# Substitutions in a minibinder against trafficking protein particle complex subunit 6b

The target is trafficking protein particle complex subunit 6b, a component of the TRAPP complexes involved in vesicle traffic. Its site combines an exposed strand edge with a broad, partly nonpolar surface of helices and loops. An 85-residue minibinder pairs its second strand with that edge and lays two helices across the neighboring surface. Every structure and effect described here is computed, and none rests on a binding measurement.

Target sequence: MADEALFQFLHSEIIQYVNSAETGESENGRCVSKLENMGFRVGQGLIERFTKDTPRFKDELDVMKFICKDFWTSVFKKQIDNLRTNHQGIYVLQDNKFRLLTQLSAGKQYLEHAPKFLAFTCGLVRGALSNIGVKSIVTAEVSVMPACKFQVMIQKM

Starting binder sequence: GGRRERERVYFDPETDEIVHEIEFISLDSEAERLRRHIYLLRLLIKEVKEIEEDPDEDPEVVEFFRFLIRILRRMLRAAERRAAQ

Folding the sequences together gives this model.
């Protein structure tokens, strides 16, 4: 197991990399953007399977609870731990032990693959929401490895 | 049974907003969760492979998806072993 200082260093570099990719300042930004779009397509396909036996959602919060519970459990074998919202279209989904990050060994794999997994997962959520009829912007924030927060901004249109 | 969500409402002075916070506590049976997980992992691998096999796709994306498929298959094998118990 890598020591705490090494994980903190890698965590800081992952945040920096993700932020750079979100602004489109590098070639990694293009790859991360493509991976998010691929996640979107996969998420659309998956959600149809989860909702064919599900009653209509009552409201926006009901949709987000479904993402946190049923969708997350099906994809990652666990629920989101904590959902926060201001009831004005901002939702923060907190996963204290994100399964895709726990699959990575320390060092190079964290730097190379962690941002890509986060982008792909953001895409999964955006695609699932889109299929339900909810337009959104989804971003990821890494807390303390392997804990992640996914911010979902619902777009009214 | 019973409800397995804990809710809080509080004021966040940094954002000047009322925040509604929900903590989720899972009580689903392991057998049912595991069956759904296996089913979904198989579908997810199928969807990812269709993208990975696209001849027009960016080589860097393809390389990542090959890696993702390896991870997903490891998760699937682990889930299948638990289900056999």

Each round tests one substitution in the working design, meaning the best variant up to that point.

## The second strand and the turn into helix 2

Round 1 tests F24Y, and predicted binding is greatly reduced. Binder F24, on the second strand, lies against target K65, C68, K69, I80 and L83 while its backbone pairs with D81. With tyrosine, the binder cannot be placed reliably. The largely nonpolar pocket may offer neither room nor a partner for the added hydroxyl.

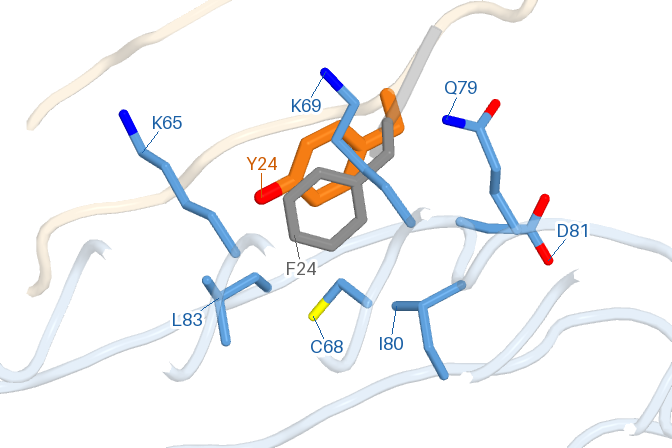
F24Y near target K65, C68, K69 and L83, with the old side chain gray, the new one orange and target residues blue. Only one of the repeated predictions is pictured each time, with dashes for its possible hydrogen bonds; some don't hold up in repeat predictions, and the text doesn't count them.

In round 2, V61L seems inconsequential for modelled binding and is not retained. This helix 2 valine rests on target K34, whereas leucine only grazes M38 and R41. Nearby binder F65 also loses its packing on M38, so the extra carbon brings no evident gain.

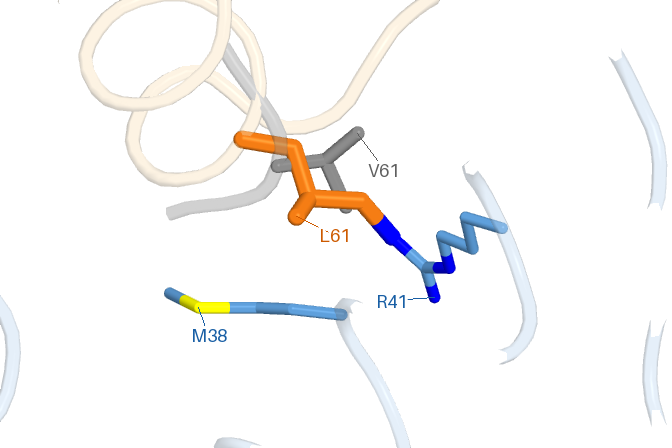
V61L beside target M38 and R41, with the old binder overlaid on the new pose.

In round 3, the E57R variant is predicted to bind less favorably than the working design. Binder E57, in the loop between the helices, lightly touches target K34 and R41. Arginine makes no lasting contact, and binder S26 and L40 lose some packing. A positive charge probably suits this basic patch poorly.

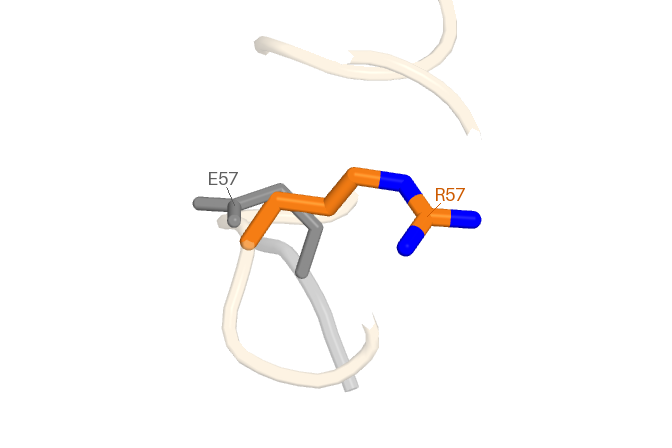
E57R with the old binder overlaid on the new pose and no target residue close enough to draw.

The predicted interface for F24R, in round 4, is worse than that of the working design. Arginine gives up the pocket and the backbone bond to target D81, merely brushing Q79. The binder shifts, gaining contacts with target R84 but losing the backbone pairing of its H20 with T85. A flexible, charged side chain appears to be a poor substitute for the nonpolar ring.

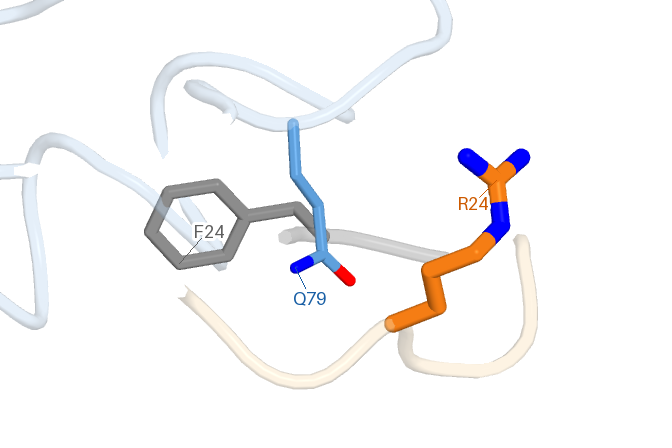
F24R beside target Q79, with the old binder overlaid on the new pose.

After F24W in round 5, computed binding falls sharply. No dependable arrangement of the complex emerges, so new contacts cannot be assigned. Together, the three substitutions suggest that the pocket around target C68 and L83 selects for both the size and the nonpolar character of phenylalanine.

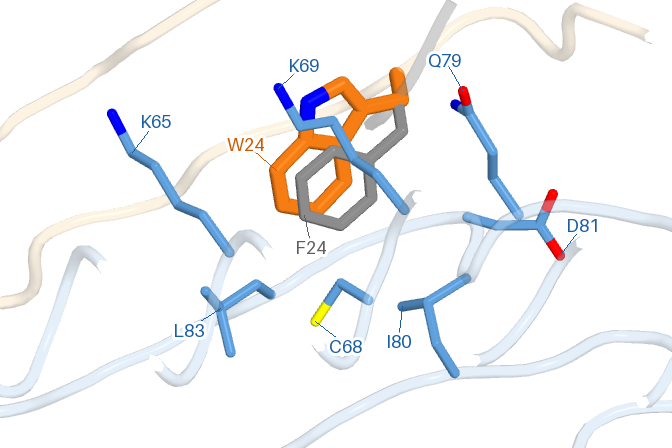
F24W among target K65, C68, K69, I80 and L83.

## Charged positions at the rim

In round 6, E23K appears favorable to predicted binding and enters the working design. Both side chains at this second-strand position only skim target D81 and N82. Elsewhere, binder E21 gains a salt bridge to target R84 while losing packing on N82, and binder L34 and F67 reach target K77 and Q109, respectively. Relief of repulsion from D81 is conceivable, but the local contacts do not establish a cause.

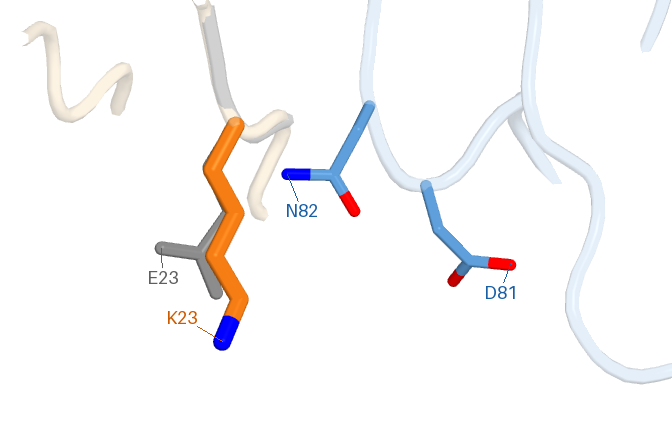
E23K beside target D81 and N82.

The R3S variant of round 7 is predicted to bind more favorably and is carried forward with E23K. Binder R3, on the first strand, has no stable partner. Serine settles against target K69 and hydrogen bonds to Q79. A short, neutral side chain plausibly fits beside that lysine more easily than another positive charge.

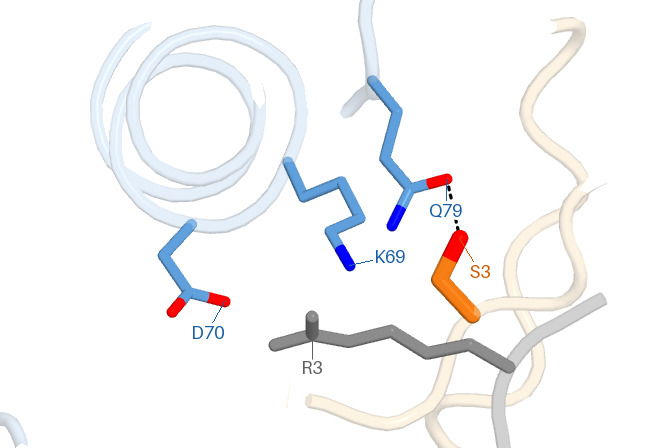
R3S near target K69, D70 and Q79.

Round 8 tests R82L, whose modelled interface is worse than that of the working design. Binder R82, near the end of helix 2, has no persistent target contact at this stage, and leucine scarcely reaches target K77. These contacts leave the decline unexplained.

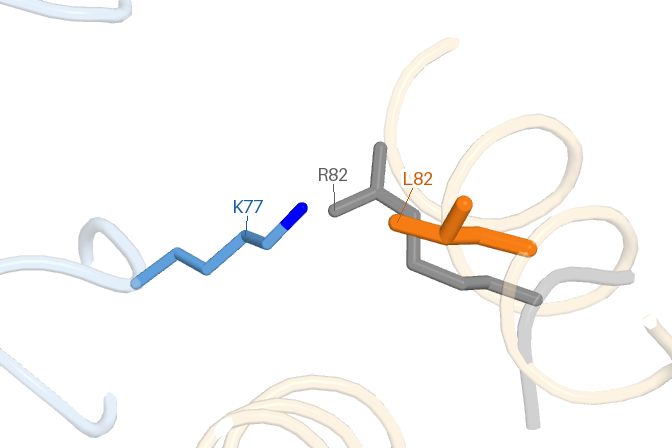
R82L beside target K77.

Expected binding after E60D, in round 9, is reduced. Binder E60, early in helix 2, rests on target C31 and forms a salt bridge with K116, although it lies near the like-charged E27. Aspartate retains only the unfavorable neighbor. Being one methylene shorter, it probably cannot reach the useful partners.

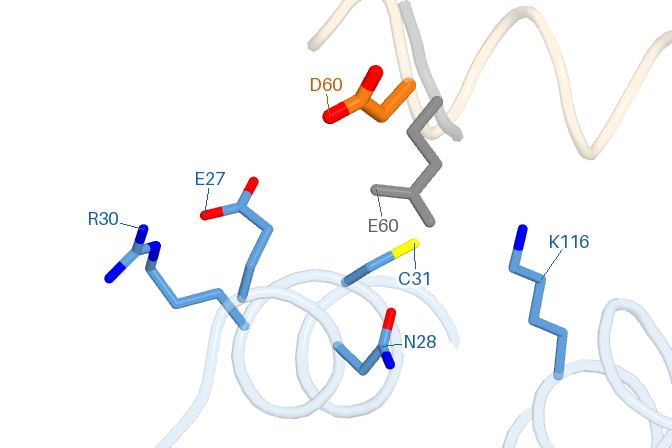
E60D near target E27, C31 and K116.

## The face of helix 1

In round 10, L44W seems strongly unfavorable to computed binding. Binder L44 makes only glancing contact with target V42 and L46. Tryptophan presses against both, reaches V75 and hydrogen bonds to the S74 backbone. However, the binder shifts, and its H37 loses contacts with target S74 and F76. The large ring apparently gains local contacts at the expense of how the whole helix sits.

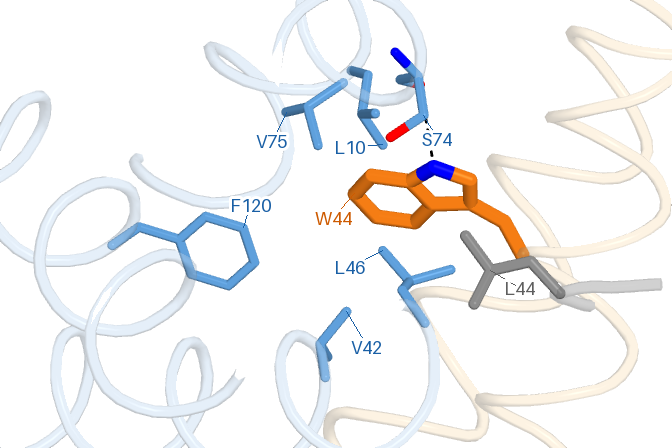
L44W among target V42, L46, S74 and V75, with the old binder overlaid on the new pose.

In round 11, the H37R variant is predicted to bind far less favorably than the working design. Binder H37 hydrogen bonds to the backbone of target S74 and lies against F76 and K77. Arginine keeps only the K77 contact, and the binder moves, losing packing at its L34, L40 and I51. The longer side chain seems unable to reproduce the geometry of the compact ring.

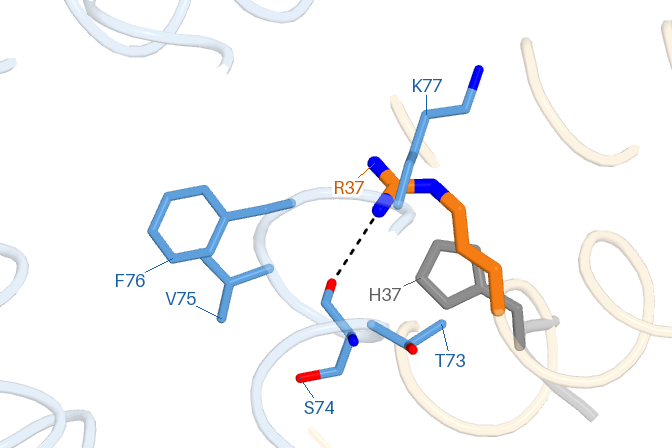
H37R near target S74, F76 and K77, with the old binder overlaid on the new pose.

The predicted interface for H37Q, in round 12, is also far worse. Glutamine touches target K77 but loses S74 and F76. The pose changes, bringing helix 2 against target L10, E13 and Y17 and breaking the salt bridge from binder D58 to target K34. The ability to hydrogen bond does not appear sufficient without the shape of histidine.

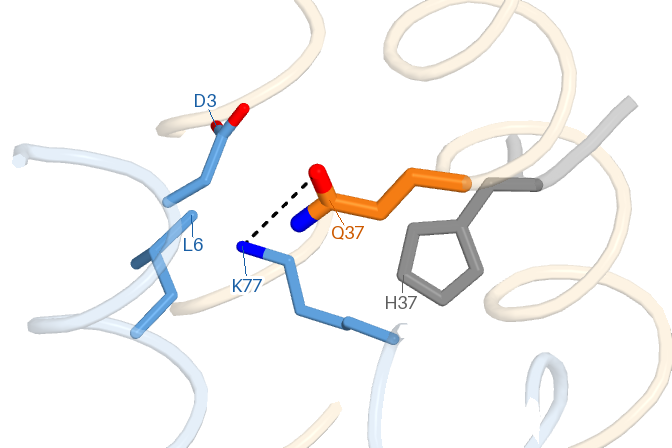
H37Q with target D3, L6 and K77, the old binder overlaid on the new pose.

Round 13 tests L40G, and predicted binding is greatly improved, so it joins R3S and E23K in the working design. Binder L40 contacts target L46, F50, S74 and V75, whereas glycine hardly meets F50 and S74. Meanwhile, binder L44 gains packing on target F120. Glycine usually destabilizes helices, but here removing the side chain may relieve crowding and let the helix sit closer to the target.

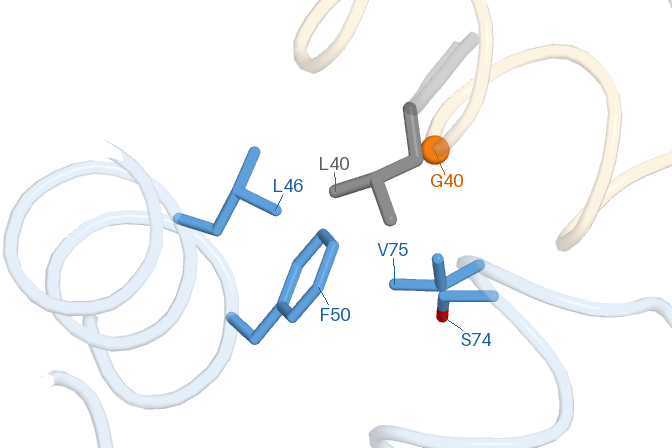
L40G facing target L46, F50, S74 and V75.

## The strand edge and both helices

In round 14, I22P appears unfavorable to modelled binding. Binder I22 lies against target L61 and L83 and pairs with the L83 backbone. Proline still touches L83 and reaches K65, but it has no amide hydrogen to donate. The backbone bond to L83 disappears, as does that between binder F24 and target D81, suggesting that the strand pairing loosens.

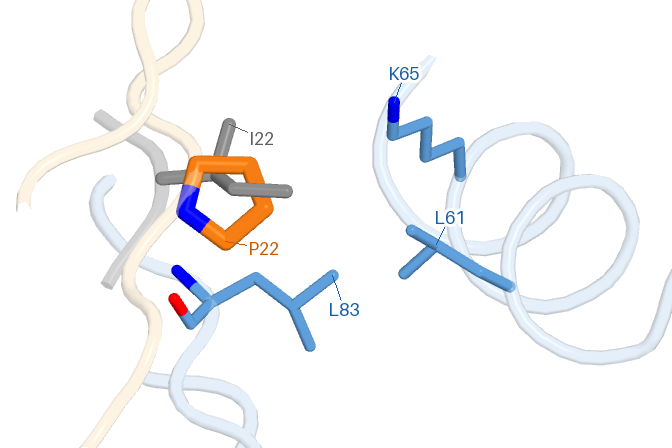
I22P near target L61, K65 and L83.

The F67M variant of round 15 is expected to bind about as favorably as the working design and is not adopted. Binder F67, in helix 2, contacts target L104, H113 and F117, and methionine keeps the latter two. Binder F64 and I71 gain packing on target F120 and F117, respectively, which may offset the loss. An aromatic ring seems dispensable here.

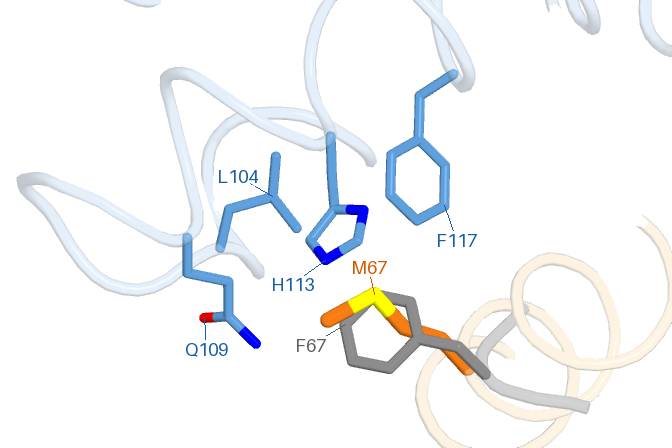
F67M among target L104, Q109, H113 and F117.

For H37E in round 16, the computed interface is worse than that of the working design. Binder H37 now hydrogen bonds to the backbones of target S74, V75 and K77 and rests on F76 and K77. Glutamate keeps the K77 packing and forms a salt bridge with target R99, but loses those hydrogen bonds. As with arginine and glutamine, loss of the backbone attachment is the likely cost.

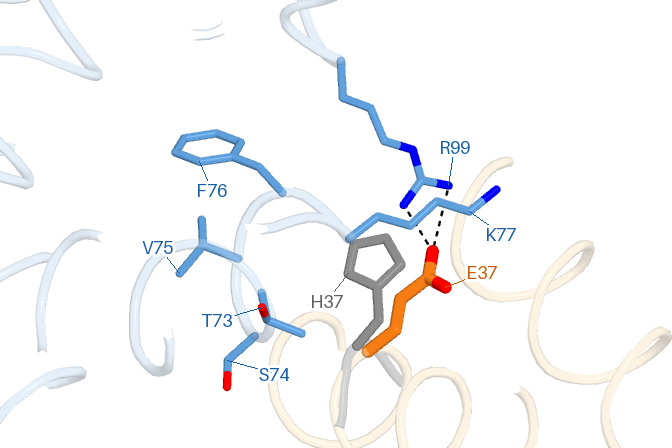
H37E near target S74, V75, K77 and R99.

Predicted binding after K23E, in round 17, is essentially unchanged, and lysine stays. Either residue only brushes target D81 and N82, while the reversion adds packing between binder F24 and target I80. The advantage of lysine in round 6 may therefore depend on the rest of the design.

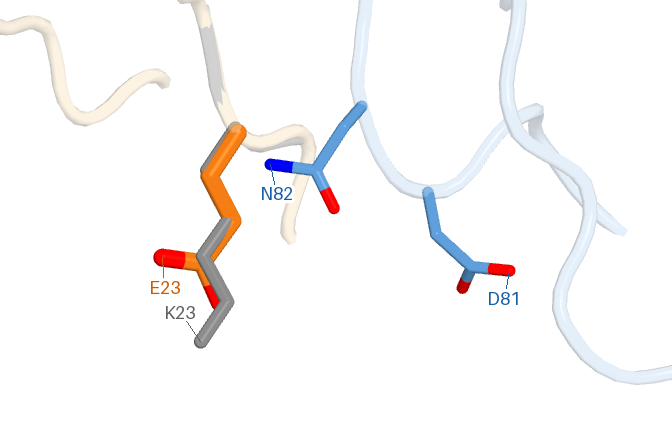
K23E beside target D81 and N82.

In round 18, L68I seems strongly unfavorable to predicted binding. Binder L68, in helix 2, sits against the rings of target F117 and F120, whereas isoleucine contacts L10 and I14 instead. The two side chains are alike in size, so branching nearer the backbone probably spoils the fit to the aromatic pair.

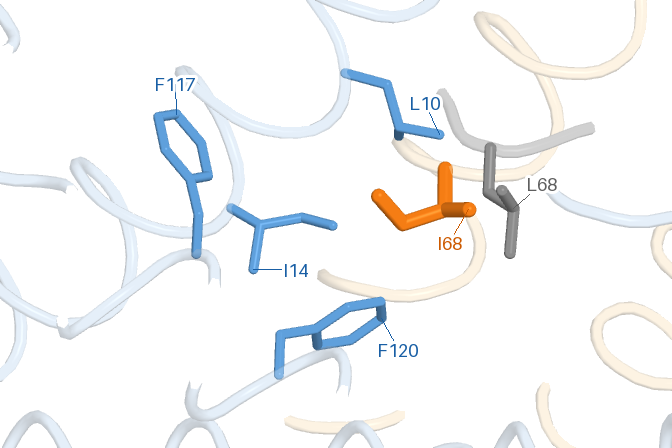
L68I with target L10, I14, F117 and F120.

## The whole interface

The best design overall is that of round 13. It carries R3S, E23K and L40G, has a confidently modelled interface, and is predicted to bind far better than the starting design.

Final binder sequence: GGSRERERVYFDPETDEIVHEIKFISLDSEAERLRRHIYGLRLLIKEVKEIEEDPDEDPEVVEFFRFLIRILRRMLRAAERRAAQ

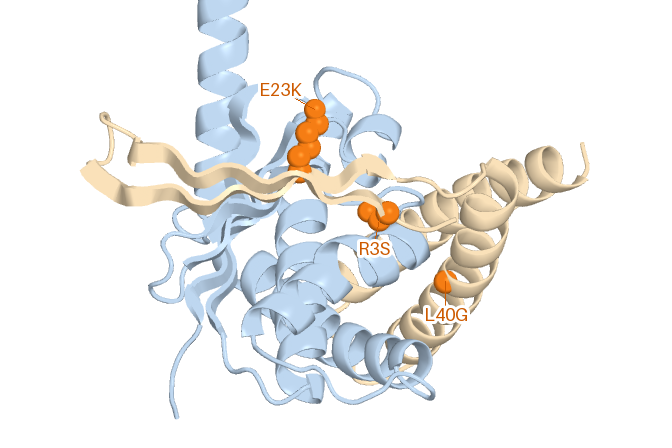
The final complex, with the target pale blue, the binder pale orange and side chains that differ from the start as orange spheres.

The predictions favor a binder whose H20, I22 and F24 pair by their backbones with target T85, L83 and D81. Position 22 needs its amide hydrogen, which argues against proline. Position 24 prefers phenylalanine to tyrosine, tryptophan or arginine.

On helix 1, they favor histidine at 37 against the target backbone from S74 to K77, glycine over leucine at 40, and leucine over the bulkier tryptophan at 44. On helix 2, binder F64, F65 and L68 cover the nonpolar surface formed by target L35, F117 and F120. Leucine is strongly preferred to isoleucine at 68, while 67 accepts phenylalanine or methionine and 61 accepts valine or leucine.

At the rim, the predictions favor a small polar serine at binder position 3, glutamate at 57 and 60, and arginine over leucine at 82, with no firm charge preference at 23. They argue against placing arginine beside target K34, R41 or K69, shortening the acid at binder position 60, and adding bulk that gains local contacts but displaces a helix.